# Antibody Fv Variants Against a Bacterial DUF4326 Protein

The target was a bacterial DUF4326 domain-containing protein, possibly represented here by a single domain. Its binding site consisted mostly of loops, in which prolines and glycines lay among charged side chains.

Target sequence: MTKPKVLRRGGIGVPRDAIYVGRPTKWGNPYVIGRDGTRKAVIQKYRLWLEGNEDLLAALPDLRGKTLTCWCAPRACHADILLEKANA

Starting Fv: VH: QVQLQQSGPRLVRPSQTLSLTCAISGDSITNSVADWSWIRQSPSRGLEWLGRTLYYYRFINDYAVSVKSRITVNPDTSRNQFTLQLNSVTPEDTALYYCARLLLPDYESGWALDYWGQGTLVTVSS VL: QSALTQPASVSGSPGQSITISCTGTSSNLGDDNEVSWYQQHPDKAPKVLLYEVSKRASGVSSRFSGSKSGNTASLTISGLQAEDQADYHCSSVDENLGFVFGGGTKLTVL

Structure prediction before any mutation:
Amino acid sequence: MTKPKVLRRGGIGVPRDAIYVGRPTKWGNPYVIGRDGTRKAVIQKYRLWLEGNEDLLAALPDLRGKTLTCWCAPRACHADILLEKANA
Amino acid sequence: QVQLQQSGPRLVRPSQTLSLTCAISGDSITNSVADWSWIRQSPSRGLEWLGRTLYYYRFINDYAVSVKSRITVNPDTSRNQFTLQLNSVTPEDTALYYCARLLLPDYESGWALDYWGQGTLVTVSS
Amino acid sequence: QSALTQPASVSGSPGQSITISCTGTSSNLGDDNEVSWYQQHPDKAPKVLLYEVSKRASGVSSRFSGSKSGNTASLTISGLQAEDQADYHCSSVDENLGFVFGGGTKLTVL
């Protein structure tokens, strides 16, 4: 069983149908490490922001089953939240 | 150059609403790598961040816990400005109020309050 | 009381070096927290000196340097000059309170 995952953008083995979820896309995290807290805090802020955003929640099915890419991988980031929510 | 010009009344009575405006020139309130903050300063409390607005596909607001129940920050894209509204004021809200830009010079880390308005001393008294 | 603690005042003579401390907790000045420093002359708005612990803002003299160890950040000013006489504020982001400032330190150059 192949699980959808988060990969670094431009990395080896990224599928052609992978979806970039970093800035400046609508999926990007408006919260920034340092300015808005630690990496852990910023990811939790993204979760709450996503859960309150009706337009993004309605668009989550577009991410279902897809590899997501961002510049942060393999470090934890907001893409982990998107992966979780899109495939729940 | 970026300039932040403040305006608004300097005397407010207790229980009323404090309202201040910050007009931006040399940058846009929709600049996605900046946020737009209100900060106040008093002799007893020093500098206190009150709240901010930022734009990323839509405006996102965050407020300090101490004022969260009374504060609103309203962006206005057509006038390139943002306002502070602080309800139900008391004499403890007397302070020098600043607006400021918080710019992120490095997307991975680092930010600074690099441009400040001129300050508005607001007195709350009957 | 989870705000950042600074000494109320420090003093130094022209040409000397001084250090201003800023002490917090693991929730606002731990290993992963950043800190920024602002200079404020009388009747003026604050001006950024340092961000991300030790990075100088544009146009800021190399006489200003910063460090952080444990839950304490330090601003060091070397080669003190009369124009360095001002208030100095540290700032960070608290896990629970958001953006916080220290109480400020008045530097007197004698």
């Amino acid at each position: 069983m192949t699980k959808p995952k988060v990969l670094r953008r431009g990395g080896i083995g990224v599928p052609r149908d992978a979806i970039y979820v970093g800035r400046p896309t609508k999926w990007g995290n408006p919260y920034v490490i340092g300015r808005d807290g630690t990496r852990k805090a910023v990811i939790q802020k993204y979760r709450l922001w996503l859960e309150g955003n009706e337009d993004l929640l309605a668009a989550l099915p577009d991410l279902r089953g897809k590899t997501l890419t961002c510049w942060c991988a393999p470090r934890a980031c907001h893409a982990d939240i998107l992966l979780e929510k899109a495939n729940a | 150059q970026v300039q932040l010009q403040q305006s608004g009344p300097r005397l407010v009575r207790p229980s009323q609403t404090l309202s201040l405006t910050c007009a931006i020139s040399g940058d846009s309130i929709t600049n996605s790598v900046a946020d737009w903050s209100w900060i106040r300063q008093s002799p007893s409390r020093g500098l206190e961040w009150l709240g901010r607005t930022l734009y990323y596909y839509r405006f996102i607001n965050d407020y300090a816990v101490s004022v969260k129940s009374r504060i609103t920050v309203n962006p206005d894209t057509s006038r390139n400005q943002f306002t502070l509204q602080l309800n139900s004021v008391t004499p403890e809200d007397t302070a020098l109020y600043y607006c400021a830009r918080l710019l992120l010079p490095d997307y991975e880390s680092g930010w600074a309050l690099d441009y400040w308005g001129q300050g508005t001393l607001v007195t709350v008294s009957s | 009381q989870s705000a950042l603690t600074q000494p109320a005042s420090v003093s130094g003579s022209p040409g000397q070096s001084i250090t201003i401390s800023c002490t917090g907790t693991s929730s606002n000045l731990g290993d992963d927290n950043e800190v920024s420093w602002y200079q404020q002359h009388p009747d003026k708005a604050p001006k950024v000196l340092l961000y991300e612990v030790s990075k100088r803002a544009s146009g800021v003299s190399s006489r200003f340097s910063g460090s952080k160890s444990g839950n304490t950040a330090s601003l060091t000013i070397s080669g003190l000059q009369a124009e360095d006489q001002a208030d100095y504020h540290c700032s960070s982001v608290d896990e629970n309170l958001g953006f916080v400032f220290g109480g400020g330190t008045k530097l007197t150059v004698l």

Binder residues carry the prefix H: (heavy chain) or L: (light chain), and unprefixed residues belong to the target. Numbering is sequential along each chain and follows no antibody scheme. None of these binders was made or assayed, and all structures and binding effects were predicted.

In the starting model, CDR-H2 lay against the target loop from Arg23 to Pro30, while CDR-H3 and the light chain met the stretch from Val32 to Asp36. Each variant was compared with its parent, the best design at that point, and its edits were kept only if it ranked higher.

## The aromatic contacts and CDR-H3

As long as H:D35E, H:Y56F, H:E108Q and H:W111Y were included, the binder was predicted to underperform the parent. In CDR-H2, H:Tyr56 had rested on Arg23, Pro24, Gly28 and Pro30 and hydrogen-bonded to the Thr25 backbone, while H:Trp111 in CDR-H3 had bonded to the Gly34 backbone. Both acidic residues had been peripheral. The variant could not be placed reliably, so the missing hydroxyl at H:56 and the smaller ring at H:111 remained only possible causes.

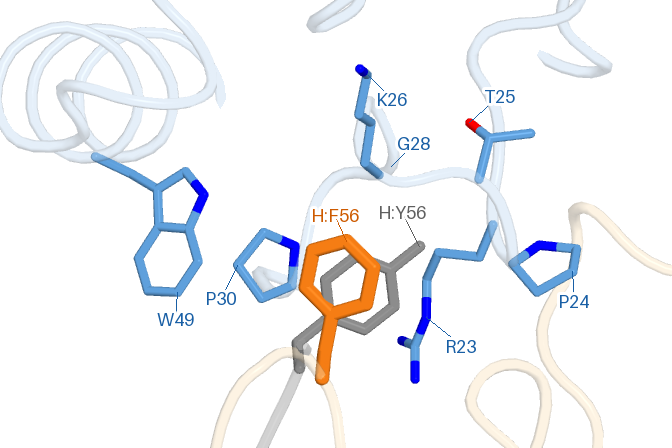
H:Y56F, with the old side chain gray, the new one orange, and target residues including Pro24, Thr25 and Pro30 blue. In every panel, a dashed line is a polar contact in that particular model; the text follows the consensus of the predictions, so the two can differ.

If H:L104W and H:Y107F were made in CDR-H3, binding was expected to be far poorer. The leucine had contacted Val32 and the tyrosine Arg23. No dependable pose emerged; tryptophan may have been too bulky beside Val32, but the two edits were not separated.

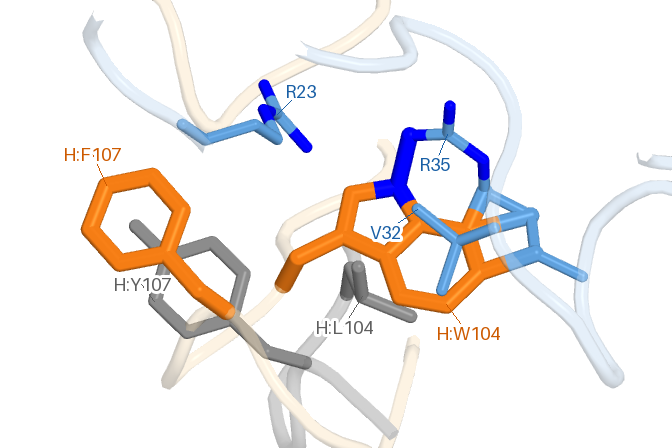
H:L104W and H:Y107F beside Arg23, Val32 and Arg35.

With H:Y56F, H:L102E, L:E34D and L:F99W, the modelled binder held the target far less firmly. H:Leu102 had lain against Arg35 and L:Glu34 against Gly34, whereas L:Phe99 had lacked a steady partner. The H:Tyr56 hydroxyl was again removed, but the uncertain pose left the cause open.

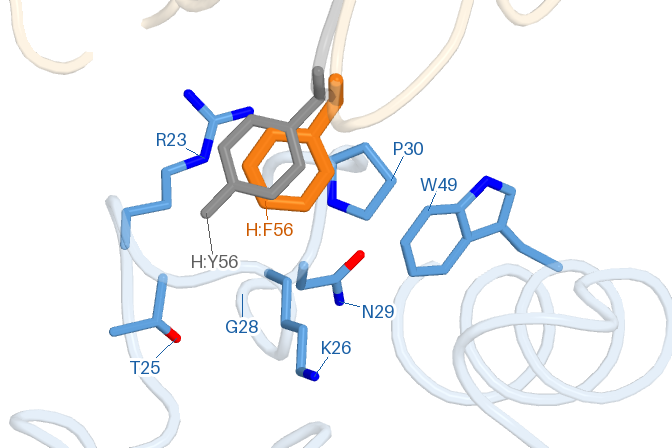
H:Y56F, overlaid on the parent's pose, near Thr25, Gly28 and Pro30.

Under H:L103K, the computed interface became stronger, and this variant became the parent. Neither leucine nor lysine at this CDR-H3 position touched the target consistently, so direct contacts did not explain the gain.

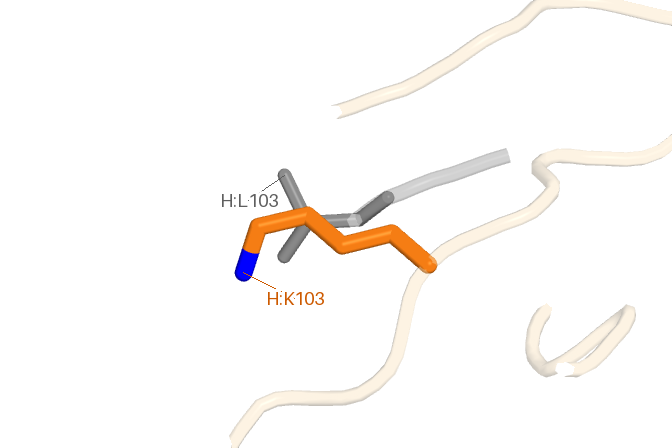
H:L103K, with no target residue close enough to be drawn.

## The Pro24 loop and the surroundings of Arg35

As long as it carried H:S32W, H:A34Q, H:Y57W and L:E34N, the binder was predicted to fall short of the new parent. H:Trp32 in CDR-H1 leaned on Pro24, replacing a backbone hydrogen bond to Arg23. H:Trp57 kept the tyrosine's packing, although one hydrogen bond moved from the Lys26 backbone to that of Thr25. H:Gln34 lost a marginal contact with Arg35, and L:Asn34 no longer met Gly34. Gains elsewhere, including H:Val33 against Pro30, apparently did not compensate.

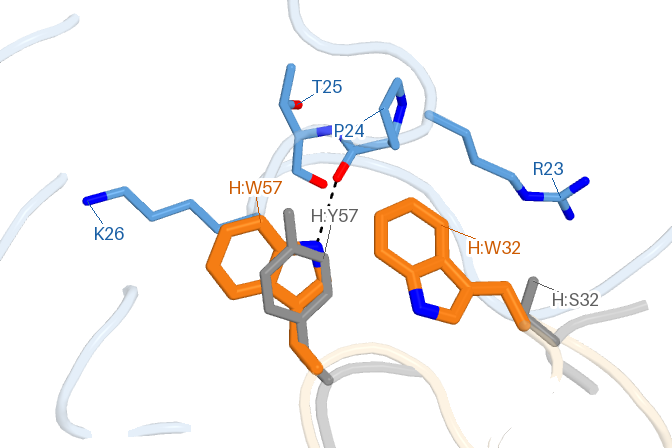
H:Y57W and H:S32W beside Arg23, Pro24, Thr25 and Lys26.

If H:Y56P was made alone, predicted binding was far poorer. The tyrosine had covered Arg23, Gly28 and Pro30 and bonded to the Thr25 backbone, and without it no convincing complex formed. Proline has neither the aromatic face nor the hydroxyl, and its constrained backbone may also have distorted CDR-H2.

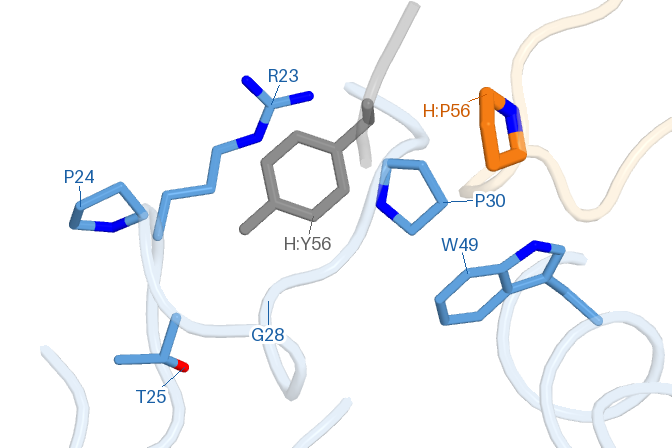
H:Y56P, overlaid on the parent's pose, near Arg23, Thr25 and Pro30.

With H:L102Y, the binder was computed to hold the target less firmly. Both side chains rested against Arg35, so the contacts offered no explanation, although a larger ring might have crowded the base of CDR-H3.

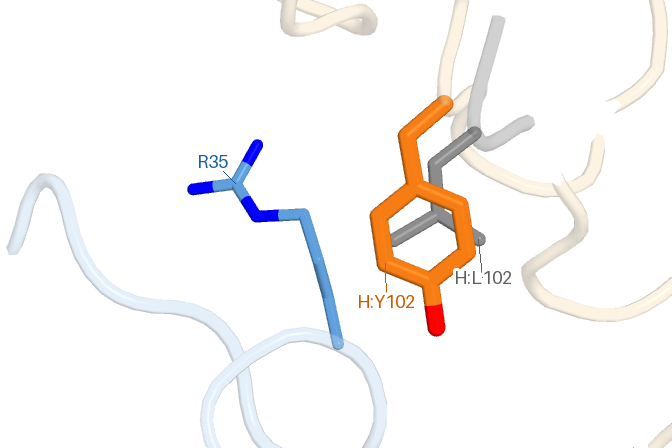
H:L102Y beside Arg35.

Under H:A34D, H:Y56S, H:R58S and L:V93K, the predicted interface became much weaker. H:Ala34 and H:Arg58 had only grazed Arg35 and Asn53, respectively, while L:Val93 in CDR-L3 had met Asp36 and Gly37. The new pose was unresolved. Losing the H:Tyr56 ring was a plausible cause, though not one this variant isolated.

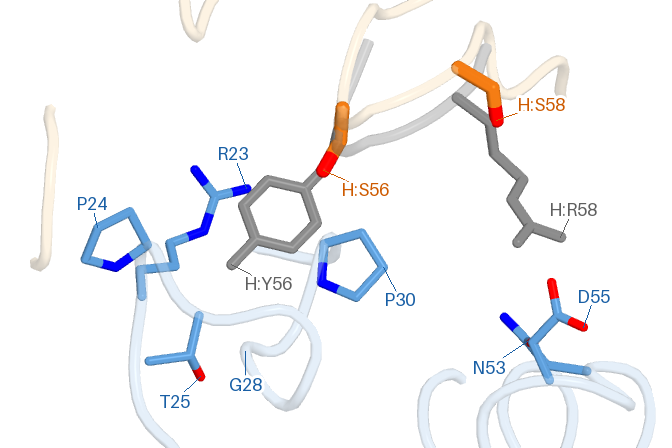
H:Y56S and H:R58S, overlaid on the parent's pose, near Thr25, Pro30 and Asn53.

As long as H:R58S, H:W111F, L:D32K and L:V93L were present, the binder was expected to trail the parent by a wide margin. H:Trp111 had covered Val32 and Arg35, and L:Asp32 had touched Thr38. Together with the valine replacement, these edits disturbed neighbouring contacts along one target segment, but no trustworthy pose showed which mattered.

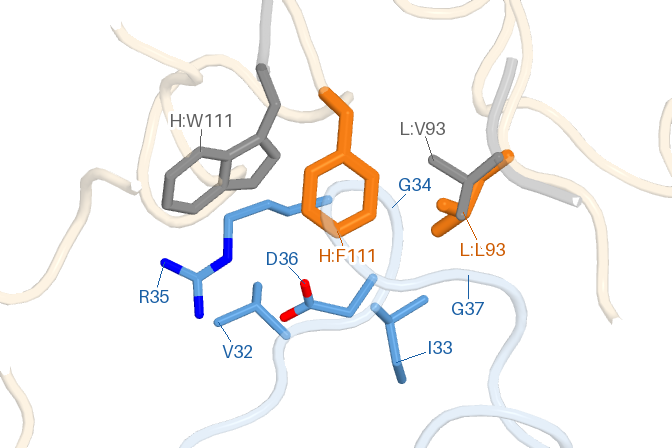
L:V93L and H:W111F, overlaid on the parent's pose, along Val32 to Gly37.

If only H:Y56F and H:W111Y were made, binding was predicted to be far poorer. Both positions stayed aromatic, yet the binder found no settled orientation. This suggested that the hydrogen bond to Thr25, the broad indole over Val32 and Arg35, or both, supplied something the substitute rings could not.

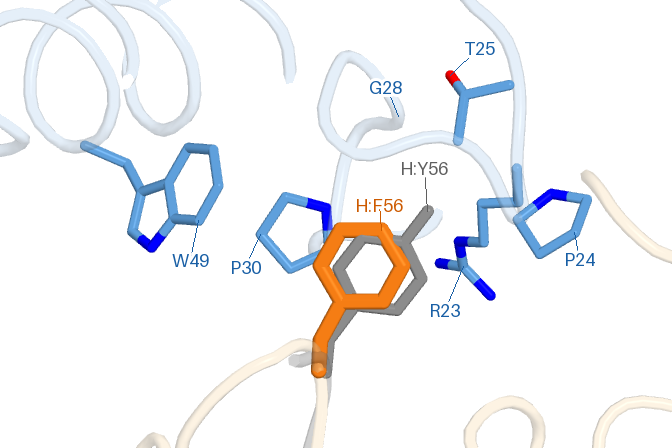
H:Y56F beside Arg23, Thr25, Pro30 and Trp49.

## CDR-L1 at Thr38

With L:N33Y, the modelled binder held the target less firmly. Tyrosine packed against Thr38, which asparagine had scarcely reached, but H:Tyr57 lost its hydrogen bond to the Lys26 backbone. Added bulk at one edge may have shifted the fit at the other.

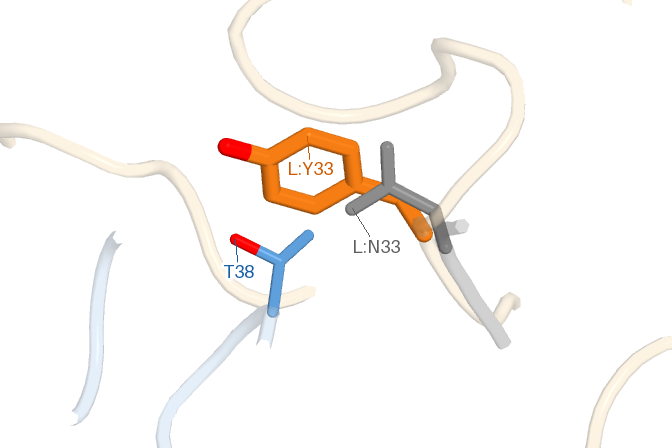
L:N33Y beside Thr38.

Under L:D32Q, the computed interface became far weaker. Aspartate had sat against Thr38, and the longer, neutral glutamine gave no reliable pose. That modest contact did not account for so large a loss.

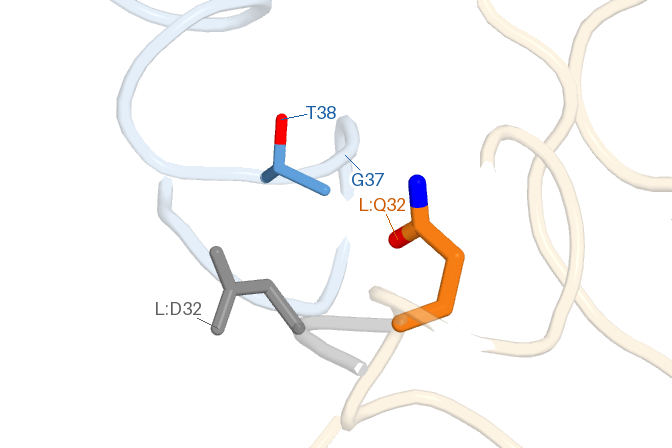
L:D32Q, overlaid on the parent's pose, near Gly37 and Thr38.

## CDR-H3 and the CDR1 loops

As long as H:V33L, H:L102G, H:D106L and H:Y107K were included, the binder was predicted to outbind the parent, and all four edits were carried forward. H:Leu33 packed against Arg23 and Pro24, whereas the shorter valine had made only glancing contacts. H:Gly102 gave up Arg35, which H:Trp49 and H:Arg52 now lay against, and H:Leu54 reached Pro30.

Positions H:106 and H:107 had lacked steady partners in the parent. Now H:Leu106 brushed Tyr20, Arg23, Pro24 and Trp71, while H:Lys107 made a backbone hydrogen bond to Arg23 and lay on Trp71, despite the like charge of nearby Arg8. Glycine may have let CDR-H3 resettle, and lysine's long aliphatic stem suits an indole face, but no single edit could be credited.

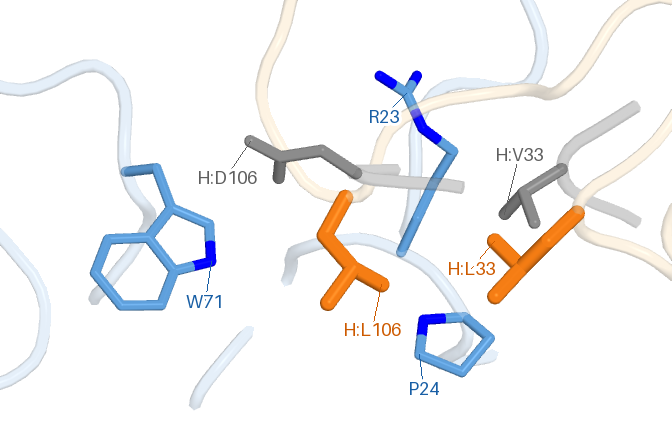
H:V33L and H:D106L near Arg23, Pro24 and Trp71, with the parent overlaid on the new pose.

If H:P105K and H:L106D were made, binding was expected to be poorer. H:Pro105 had contacted Val32 and formed a backbone hydrogen bond to Arg23, whereas neither new residue engaged the target steadily. H:Leu33 also left Pro24, and H:Leu54 left Pro30. Despite some new contacts elsewhere, exchanging two nonpolar residues for charged ones probably unsettled the loop.

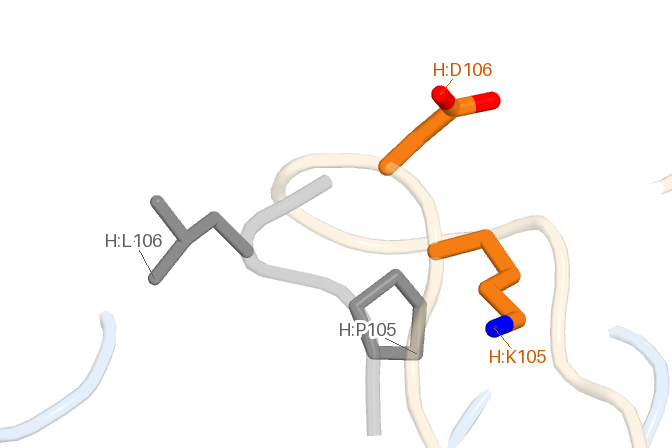
H:P105K and H:L106D, with the parent overlaid on the new pose and no target residue in range.

With H:S32T and L:D32K, the binder was predicted to hold the target more firmly, and it became the parent. Threonine skimmed Pro24 as serine had, and lysine touched Thr38 more lightly than aspartate. Elsewhere, H:Arg58 settled against Asn53 and L:Phe99 against Arg35, while Arg35 lost its salt bridge to H:Asp35 and its packing with H:Trp49 and H:Arg52. These exchanges did not clearly explain the gain. They did indicate that an acid at L:32 was dispensable in this background, despite the earlier glutamine result.

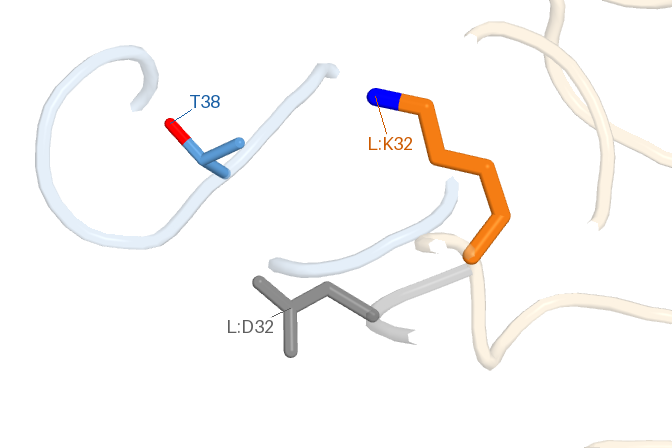
L:D32K beside Thr38, with the parent overlaid on the new pose.

Under H:T32S, H:K103L, H:K107Y and H:E108Q, the modelled interface became much weaker. H:Glu108 had formed salt bridges with Arg39 and Arg75, packed against Ile33 and Cys72, and shared a main-chain hydrogen bond with Ile33. Glutamine kept none of these, and H:Tyr107 lost Arg23 and Trp71. The other two positions had little direct contact before or after. Removing the charge between two arginines was a likely contributor, although three reversions accompanied it.

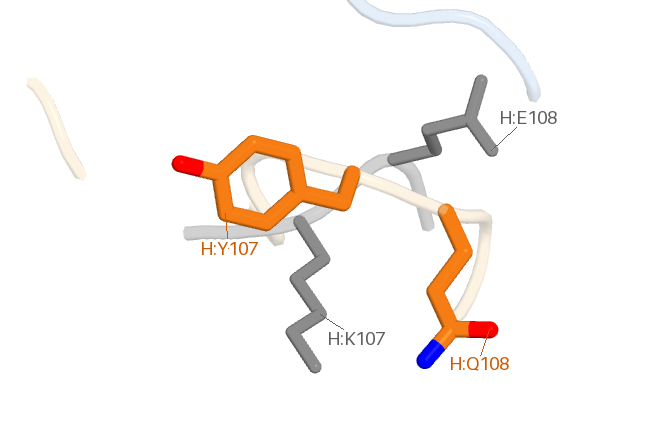
H:E108Q and H:K107Y, with the parent overlaid on the new pose and no target residue in range.

As long as it carried H:T32S, H:L33V, H:L106D and H:W111E, the binder was predicted to fall far below the parent. H:Ser32 and H:Asp106 made backbone hydrogen bonds to Arg23 and Trp71, respectively, and H:Glu111 touched Val32 and formed a salt bridge with Arg35. However, H:Val33 lost Arg23 and Pro24, the indole no longer covered Arg35, and packing lapsed between H:Tyr56 and Thr25 and between H:Pro105 and Val32. The added polar contacts apparently could not replace close packing.

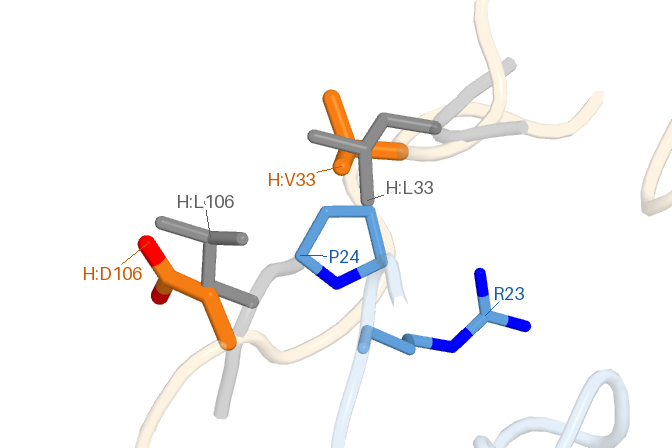
H:L106D and H:L33V beside Arg23 and Pro24.

## The interface as a whole

The best design was the variant that added H:S32T and L:D32K to the retained H:V33L, H:L102G, H:L103K, H:D106L and H:Y107K. Its interface was modelled with confidence, and its predicted binding was far better than that of the starting Fv.

Final Fv: VH: QVQLQQSGPRLVRPSQTLSLTCAISGDSITNTLADWSWIRQSPSRGLEWLGRTLYYYRFINDYAVSVKSRITVNPDTSRNQFTLQLNSVTPEDTALYYCARGKLPLKESGWALDYWGQGTLVTVSS VL: QSALTQPASVSGSPGQSITISCTGTSSNLGDKNEVSWYQQHPDKAPKVLLYEVSKRASGVSSRFSGSKSGNTASLTISGLQAEDQADYHCSSVDENLGFVFGGGTKLTVL

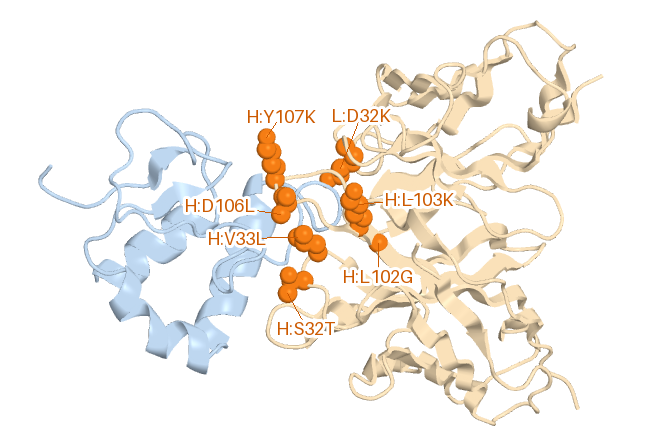
The final complex, with the target pale blue, the binder pale orange and side chains differing from the start as orange spheres.

On the Arg23 to Pro30 loop, the predictions favored tyrosine at H:56, which offered both a ring for packing and a hydroxyl for the target backbone. It was supported by H:Tyr57 and by aliphatic side chains at H:33, H:54 and H:60. In CDR-H3, they favored leucine and proline at H:104 and H:105 against Val32, lysine at H:107 on Trp71, glutamate at H:108 between Arg39 and Arg75, and tryptophan at H:111, which joined L:Val93 and L:Phe99 around Arg35. Most of these preferences were inferred from grouped edits; only lysine at H:103 improved predicted binding on its own, and it did so without a steady contact.

The predictions disfavored every variant that replaced H:Tyr56 or H:Trp111, neutralized H:Glu108, or put a large aromatic residue at H:102, H:104 or L:33. Although the site was rich in arginine, new acidic residues appeared only in poorer variants, so the safer course was to pair charges while preserving the packing against the target's loops.